Side-chain changes in a minibinder designed against a bacterial phosphatase

The surface covered by the binder, on a phosphatase from an Alphaproteobacteria bacterium, comprised a short helical stretch bearing a tryptophan and several neighbouring loops rich in charged residues. The 67-residue minibinder faced it with two helices and the loop following the second.

Target sequence: MAPLTIATITHSAIVGQIGICACPGRRLPPGIAGQHCRDLDADMETISDFGARAVLTLMEVGELDWAAVPLARLRAAVQARRMQSIYLPIIDQEAPDHHWERRWREQRDQLHLLLRTGGNLVIHCRGGRGRAGMVAARLLIEAGETPQMAMQLVRSARPGAIETVAQEQYLMALPTHEKAMGRFP

Starting binder sequence: MPSPDERGLRRKRRAFLRRYHERFVRRRREAGMPDPDVLAAARVYIRRQARDFGFPPEDAEAVLAAV

Modelled complex:
């Protein structure tokens, strides 16, 4: 079985790396053609070997259930390897809503501190492109990058990242004042 | 023809897709998108969700036909 692919994003404003990937351990239902049968433990070893100190999961619980990686199993696999499990679900193919924004504001300072001090962060959704790419780009914007360049950097690391116009427009509309976004805590 | 287990799974898959359809449509209507555009986009969205979750295409079509 091929190792989980982690697209790696680096930037001069952060010391650590941002990895984005598909859902670790994802399995398709029997009888459906396509790729399936990932191994959750093997995929978590790949994430651990990447050096992740935190794993950010953007999938809804129903998506995880259908992927045969229920949230409790996913979090346990992350925590068993001494990584932090952070859960902030976004509706697939959508931009985040106001409730997500509030919860993001509670988390983002620790994520920026992690990245500034050399920790690695892995972000995943189902396919590792849309939601994961969008949130990776948001972190770069909060670190001082322009929305256009942030999307370009993420897409260079993961072709097809940031899948929808709504996700692009969300990034373009983010406040540009980095002080207010917690770059200067 | 389908067994009781298969009928139960089909019901769960379709209920899952119906919830996604309802949320998708509601969010676009609230944003002011005209209904023909919302419904056309919802068809593409639901077919993609079924494919990406590995559901039979019939599940997406059944959900879309019922709306």
């Amino acid at each position: 079985m091929a190792p989980l692919t982690i697209a790696t994003i680096t930037h001069s404003a952060i010391v650590g790396q941002i990895g984005i990937c598909a859902c670790p351990g994802r399995r398709l239902p029997p009888g459906i053609a396509g790729q399936h049968c990932r191994d959750l433990d093997a995929d978590m070893e790949t994430i651990s070997d990447f050096g992740a100190r935190a794993v950010l999961t953007l999938m809804e619980v129903g998506e995880l259930d259908w992927a045969a990686v229920p949230l409790a199993r996913l979090r346990a696999a992350v925590q068993a390897r001494r990584m932090q499990s952070i859960y902030l679900p976004i509706i697939d193919q959508e931009a985040p809503d106001h409730h997500w924004e509030r919860r993001w504001r509670e988390q983002r300072d620790q994520l920026h501190l992690l990245l500034r001090t050399g920790g690695n962060l892995v972000i995943h959704c189902r396919g590792g492109r849309g939601r994961a790419g969008m949130v990776a780009a948001r972190l770069l914007i909060e670190a001082g990058e322009t929305p256009q360049m942030a999307m370009q950097l993420v897409r260079s690391a993961r072709p097809g990242a940031i899948e929808t116009v709504a996700q692009e427009q969300y990034l373009m509309a983010l406040p540009t004042h980095e002080k207010a976004m917690g770059r200067f805590p | 023809m389908p067994s009781p287990d298969e009928r139960g799974l089909r019901r769960k898959r379709r209920a899952f897709l119906r919830r996604y359809h309802e949320r998708f449509v509601r969010r676009r209507r609230e944003a002011g998108m005209p209904d023909p555009d919302v419904l056309a986009a919802a068809r593409v969205y639901i077919r993609r969700q079924a494919r990406d979750f590995g559901f039979p295409p019939e599940d997406a079509e059944a959900v879309l036909a019922a709306v």

All structures and outcomes here were computed by a predictive model, not measured in an assay. Each round mutated the best binder so far, called the current lead, and was judged against it.

The first round made Q49L in the binder's second helix, where the glutamine had hydrogen-bonded to and rested against the target's D92. Per the model, the mutation probably enhanced recognition of the target greatly. The leucine only grazed the target's D92 and R126, but binder Y45 now hydrogen-bonded to and packed against D92, and binder D52 no longer crowded that like charge. The gain may therefore have come from better-arranged neighbours. This variant became the current lead.

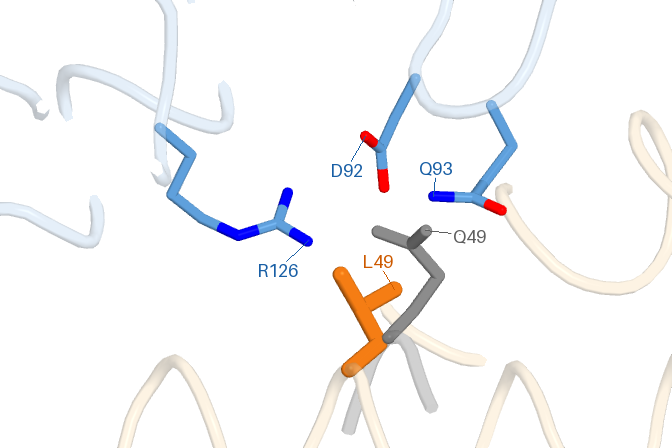
Q49L beside the target's D92, Q93 and R126, with the old side chain gray, the new one orange and target residues blue. Here and below, any dashes link polar atoms that lie close in one sampled model; the description keeps to bonds found in a majority of the models.

Round two made F24H in the first helix, at a phenylalanine that scarcely reached the target's E94. In this variant, predicted recognition was far poorer than in the current lead. The histidine was equally peripheral, yet binder Y45 lost its hydrogen bond to target D92, and binder R27 its packing on target E94. The phenylalanine may have supported these residues in a way that a smaller, polar ring could not.

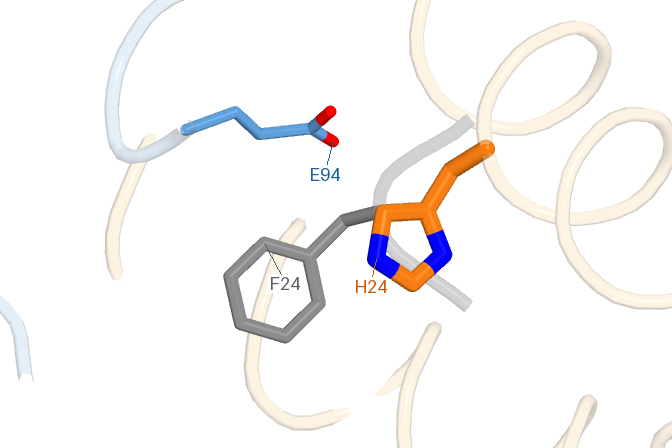
F24H near the target's E94.

Round three combined K12I and Y45S. In the first helix K12 had lain against the target's W66, while Y45 had engaged the target's D92 and Q93. The computed effect on binding was strongly negative. No reliable pose emerged. Serine lacks tyrosine's ring and reach, a plausible cause, but its effect could not be separated from that of K12I.

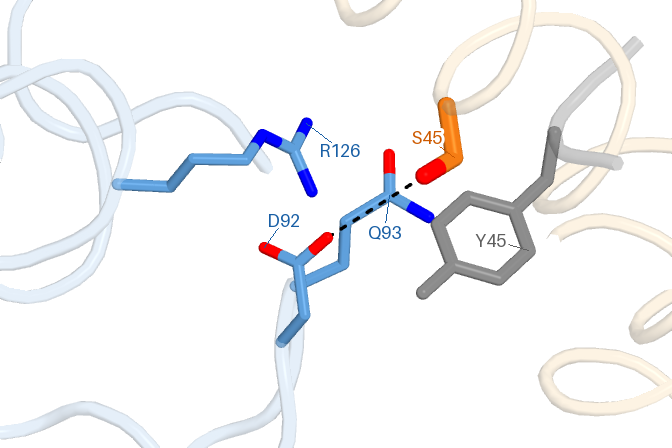
Y45S with the target's D92, Q93 and R126.

Round four paired L9N in the first helix with F55M in the loop; both original residues had rested on the target's W66. The pair was predicted to hurt binding severely. The asparagine lay against the target's P30 and G31 instead, while the methionine touched P29 and W66, and binder F53 lost contact with target E63. Either change may have loosened the hydrophobic cover around the tryptophan.

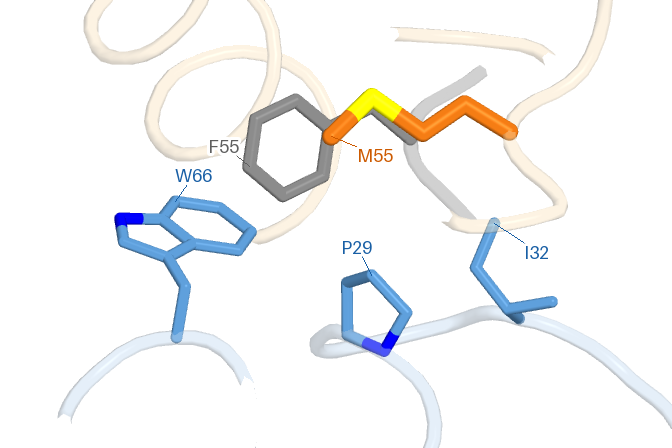
F55M among the target's P29, I32 and W66.

Round five introduced R23M and F53E. R23, in the first helix, had formed a salt bridge with the target's E60 and touched I91; F53, in the second, had packed against the target's E63, W66, A67 and R126. With these mutations, engagement was expected to be greatly impaired. The binder shifted, the methionine meeting the target's E63 and W66 and the glutamate its R26, R126 and H36, while binder K12, R13 and F16 left W66. New salt bridges to the two arginines apparently could not compensate for the disrupted packing.

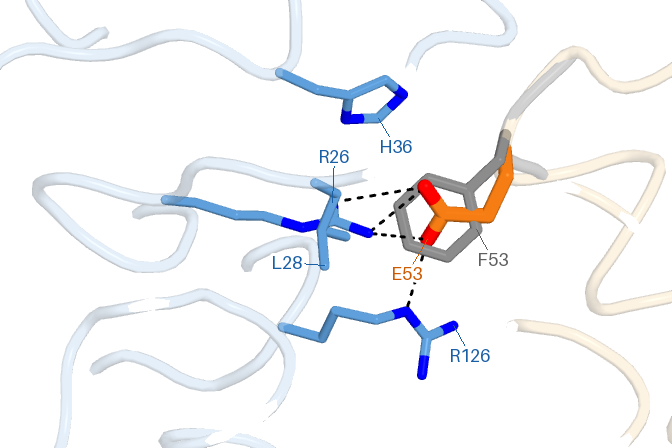
F53E with the target's R26, L28, H36 and R126, the old binder superposed on the new pose.

Round six made L39R at a second-helix position without persistent target contact. The prediction was that binding remained about the same. The arginine also stayed clear of the target, which probably explained the tolerance, although binder Y45 lost some packing on target D92. The current lead was retained.

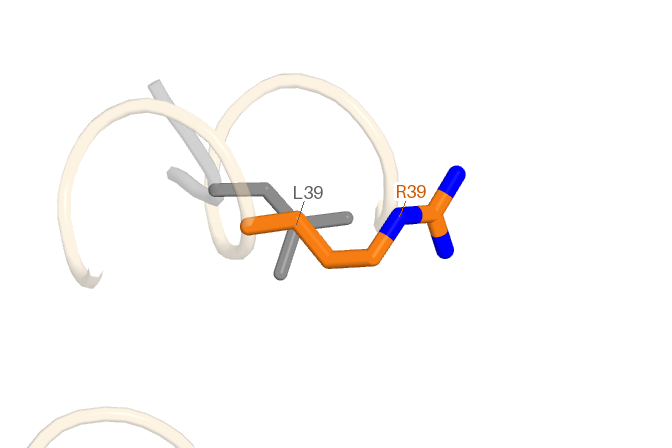
L39R, with no target residue near enough to draw.

Round seven combined L49K and D52N in the second helix. L49 had grazed the target's D92 and R126, whereas D52 had made a backbone hydrogen bond with target R26 and a salt bridge with R126. According to the model, recognition probably suffered badly. The lysine formed a salt bridge with target D92, but the neutral asparagine had only a backbone hydrogen bond with R126, and binder Y45 now bonded to D92's backbone instead. The lost charge pair, the disturbed tyrosine or both could have been responsible.

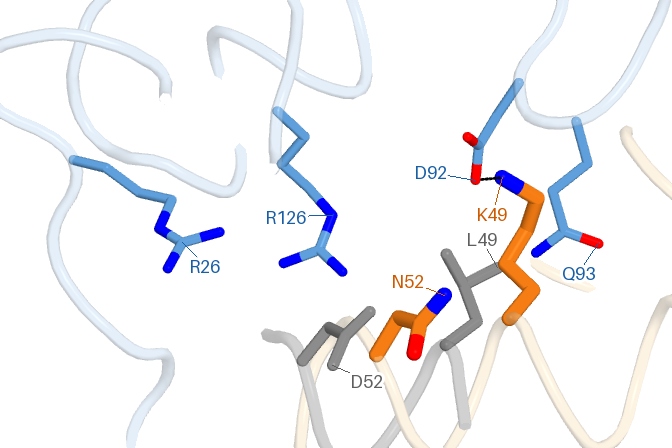
D52N and L49K with the target's R26, D92, Q93 and R126.

Round eight made F16V in the first helix, where the ring had spanned the target's G62, E63 and W66. Modelled recognition was poorer than in the current lead. The valine reached only W66, and binder K12 lost contact with that residue. A short, branched side chain probably covered too little of the target helix.

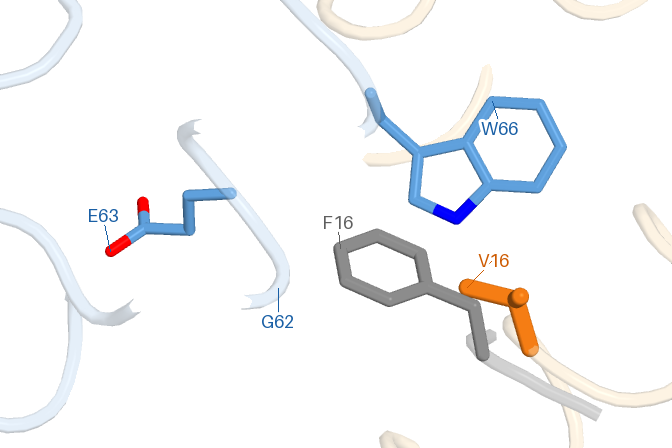
F16V against the target's G62, E63 and W66.

Round nine paired R27Y with G54K. R27 had packed against and formed a salt bridge with the target's E94, and G54, in the loop, had brushed the target's L28 and I32. The predicted effect on binding was negative. The tyrosine kept the packing without the charge pair, and the lysine lay against the target's L28 and H36. Losing either the salt bridge or glycine's backbone freedom might have accounted for this.

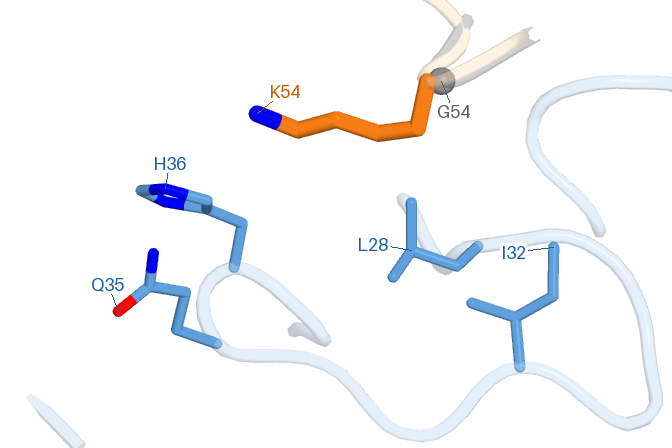
G54K near the target's L28, I32, Q35 and H36.

Round ten introduced R13Y and R48L. R13 had rested on the target's W66; R48, in the second helix, had formed a salt bridge with the target's E163 while close to its like-charged R126 and R129. Together they hurt predicted binding greatly. The tyrosine still packed on W66, but the leucine had no lasting target contact. The missing salt bridge was a candidate cause, though neither mutation was isolated.

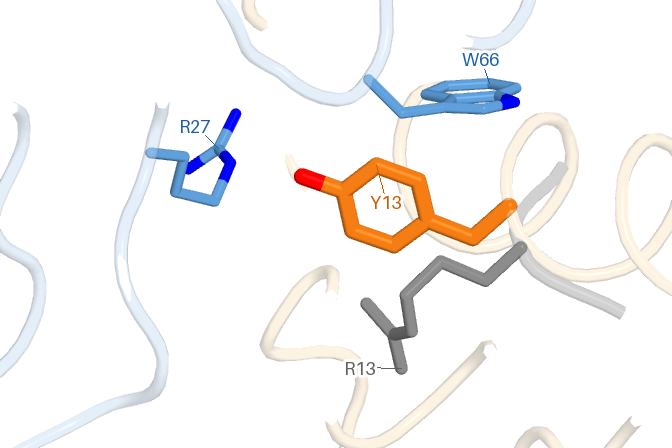
R13Y beside the target's R27 and W66.

Round eleven combined R19F and Y20M in the first helix. R19 had made no persistent contact, while Y20 had hydrogen-bonded to the target's E60 and touched E63. Once the binder took on both, its engagement was expected to be enhanced. Neither new residue touched the target consistently, so the contacts did not explain the gain, although the tyrosine's hydrogen bond appeared dispensable. Both mutations were carried forward in the new current lead.

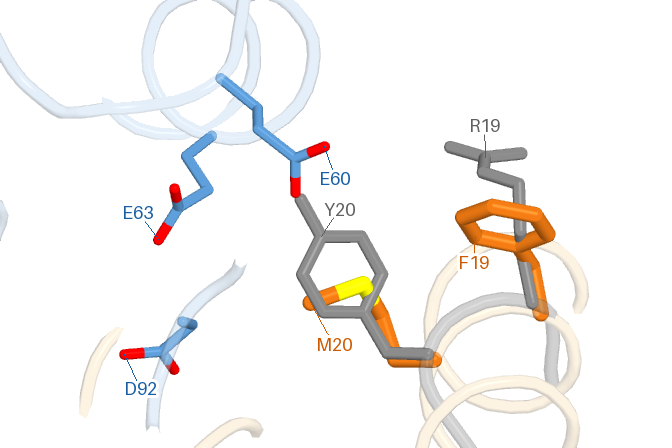
Y20M and R19F with the target's E60, E63 and D92.

Round twelve made R48N, replacing the arginine that paired with the target's E163 near R126. The model suggested that this weakened binding. The asparagine hardly reached either residue, and the pose shifted, with binder F19 and M20 taking the place of L9, K12 and R13 on target W66. As with the earlier leucine, a shorter, neutral side chain seemed less able to hold this edge of the site.

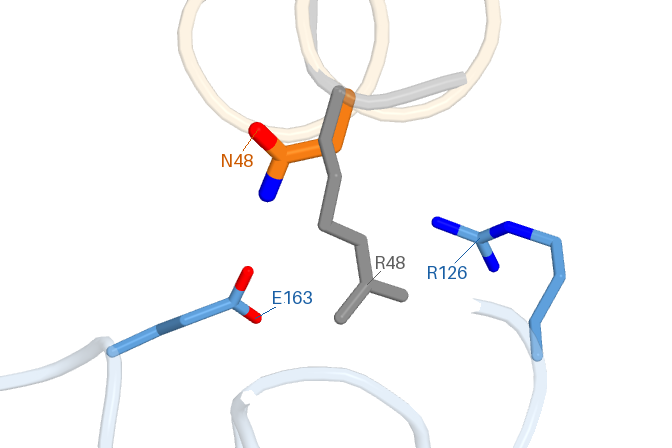
R48N near the target's R126 and E163, the old binder superposed on the new pose.

Round thirteen made R51E at a second-helix arginine with no lasting target contact. Per the model, it probably impaired recognition. The glutamate just brushed the target's P29, while binder R48 lost its salt bridge to target E163 and binder D52 its backbone hydrogen bond with target R26. The charge reversal may have perturbed these neighbours, perhaps by attracting R48.

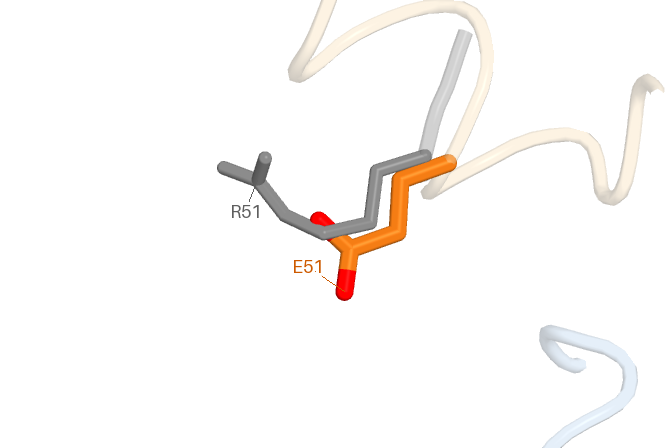
R51E, with no target residue close enough to show.

Round fourteen made R10Q in the first helix, where the arginine had not consistently touched the target. Predicted recognition was roughly equal to that of the current lead, which was kept. The glutamine likewise made no steady contact, suggesting that this charge contributed little.

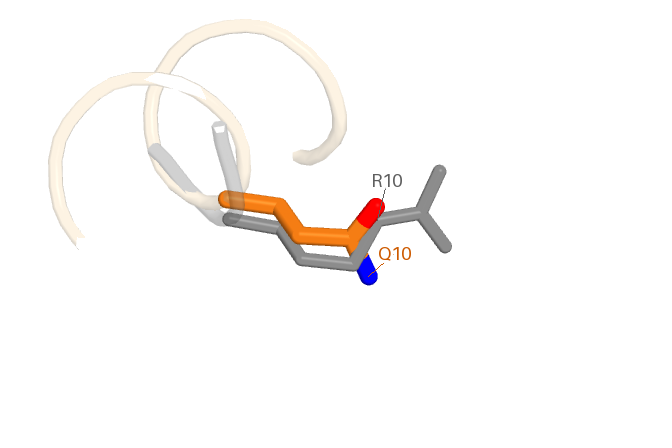
R10Q, with no target residue within drawing range.

Round fifteen combined F53W and G54S. F53 had nestled against the target's E63, W66, A67 and R126, and G54 had skimmed its L28, P29 and I32. The modelled effect on binding was strongly negative. The complex could not be placed with confidence. Tryptophan may have been too bulky, or serine may have constrained the loop.

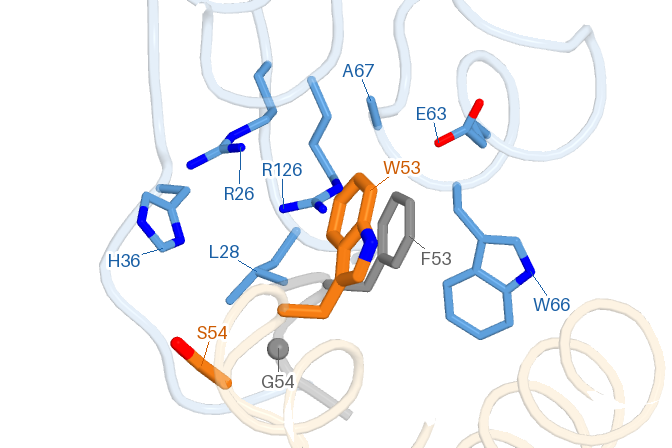
F53W and G54S amid the target's R26, L28, H36, E63, W66, A67 and R126.

Round sixteen made F55W alone, at the phenylalanine resting on the target's W66. This was predicted to hurt binding severely. No dependable pose was obtained. Together with the less conclusive methionine variant, the result suggested a need for phenylalanine's particular shape beyond mere hydrophobicity.

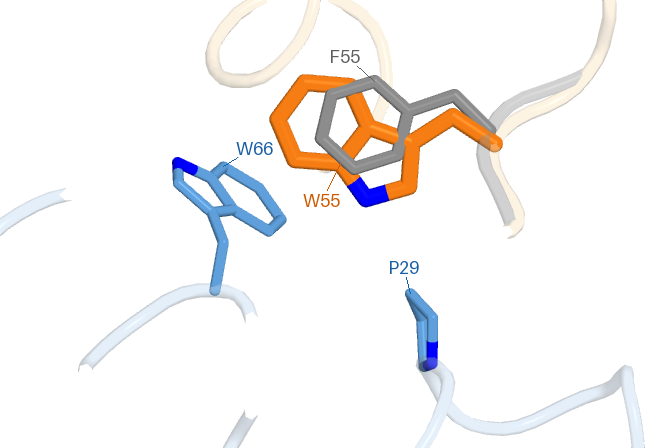
F55W with the target's P29 and W66, the variant superposed on the earlier design's pose.

Round seventeen made E22D at a first-helix position lacking steady target contact. With this mutation, engagement was expected to be largely preserved. The aspartate kept the charge and also stayed off the target. Binder R48 nevertheless lost its salt bridge to target E163, a caution against attributing other outcomes to that bond alone.

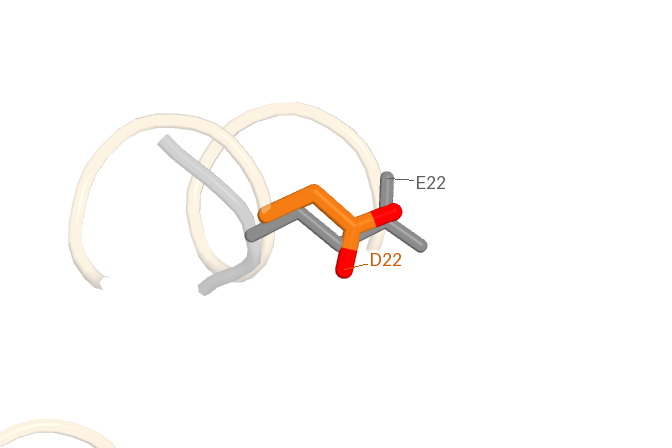
E22D, with no target residue near enough to appear.

The best design overall was thus the lead from round eleven, carrying Q49L, R19F and Y20M. It had a confidently modelled interface and was predicted to bind far better than the starting design.

Final binder sequence: MPSPDERGLRRKRRAFLRFMHERFVRRRREAGMPDPDVLAAARVYIRRLARDFGFPPEDAEAVLAAV

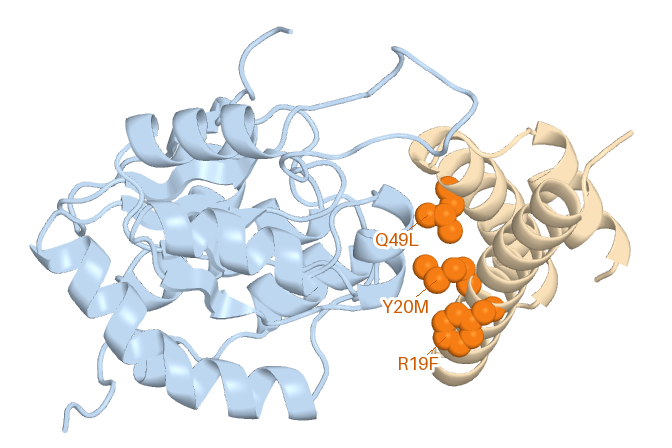
The final complex, with the target pale blue, the binder pale orange and side chains differing from the start as orange spheres.

The predictions favored a binder that enclosed the target's W66 with phenylalanines at 16, 53 and 55, assisted by L9 and the long side chains of K12 and R13. Around this patch they favored complementary charges: binder R23 with target E60, R27 and R28 with E94, R48 with E163, and D52 with R126. Target D92 was best met by binder Y45, with leucine nearby at 49. Single mutations supported F16, R48, L49 and F55 directly; the other assignments rested on paired mutations or modelled contacts. The predictions also favored F19 and M20 as a pair, and tolerated the changes tried at 10, 22 and 39. They argued against shrinking F16, enlarging F55, neutralizing R48 or altering F53 and G54, and against assuming that residues with little target contact, such as F24 and R51, were free to change.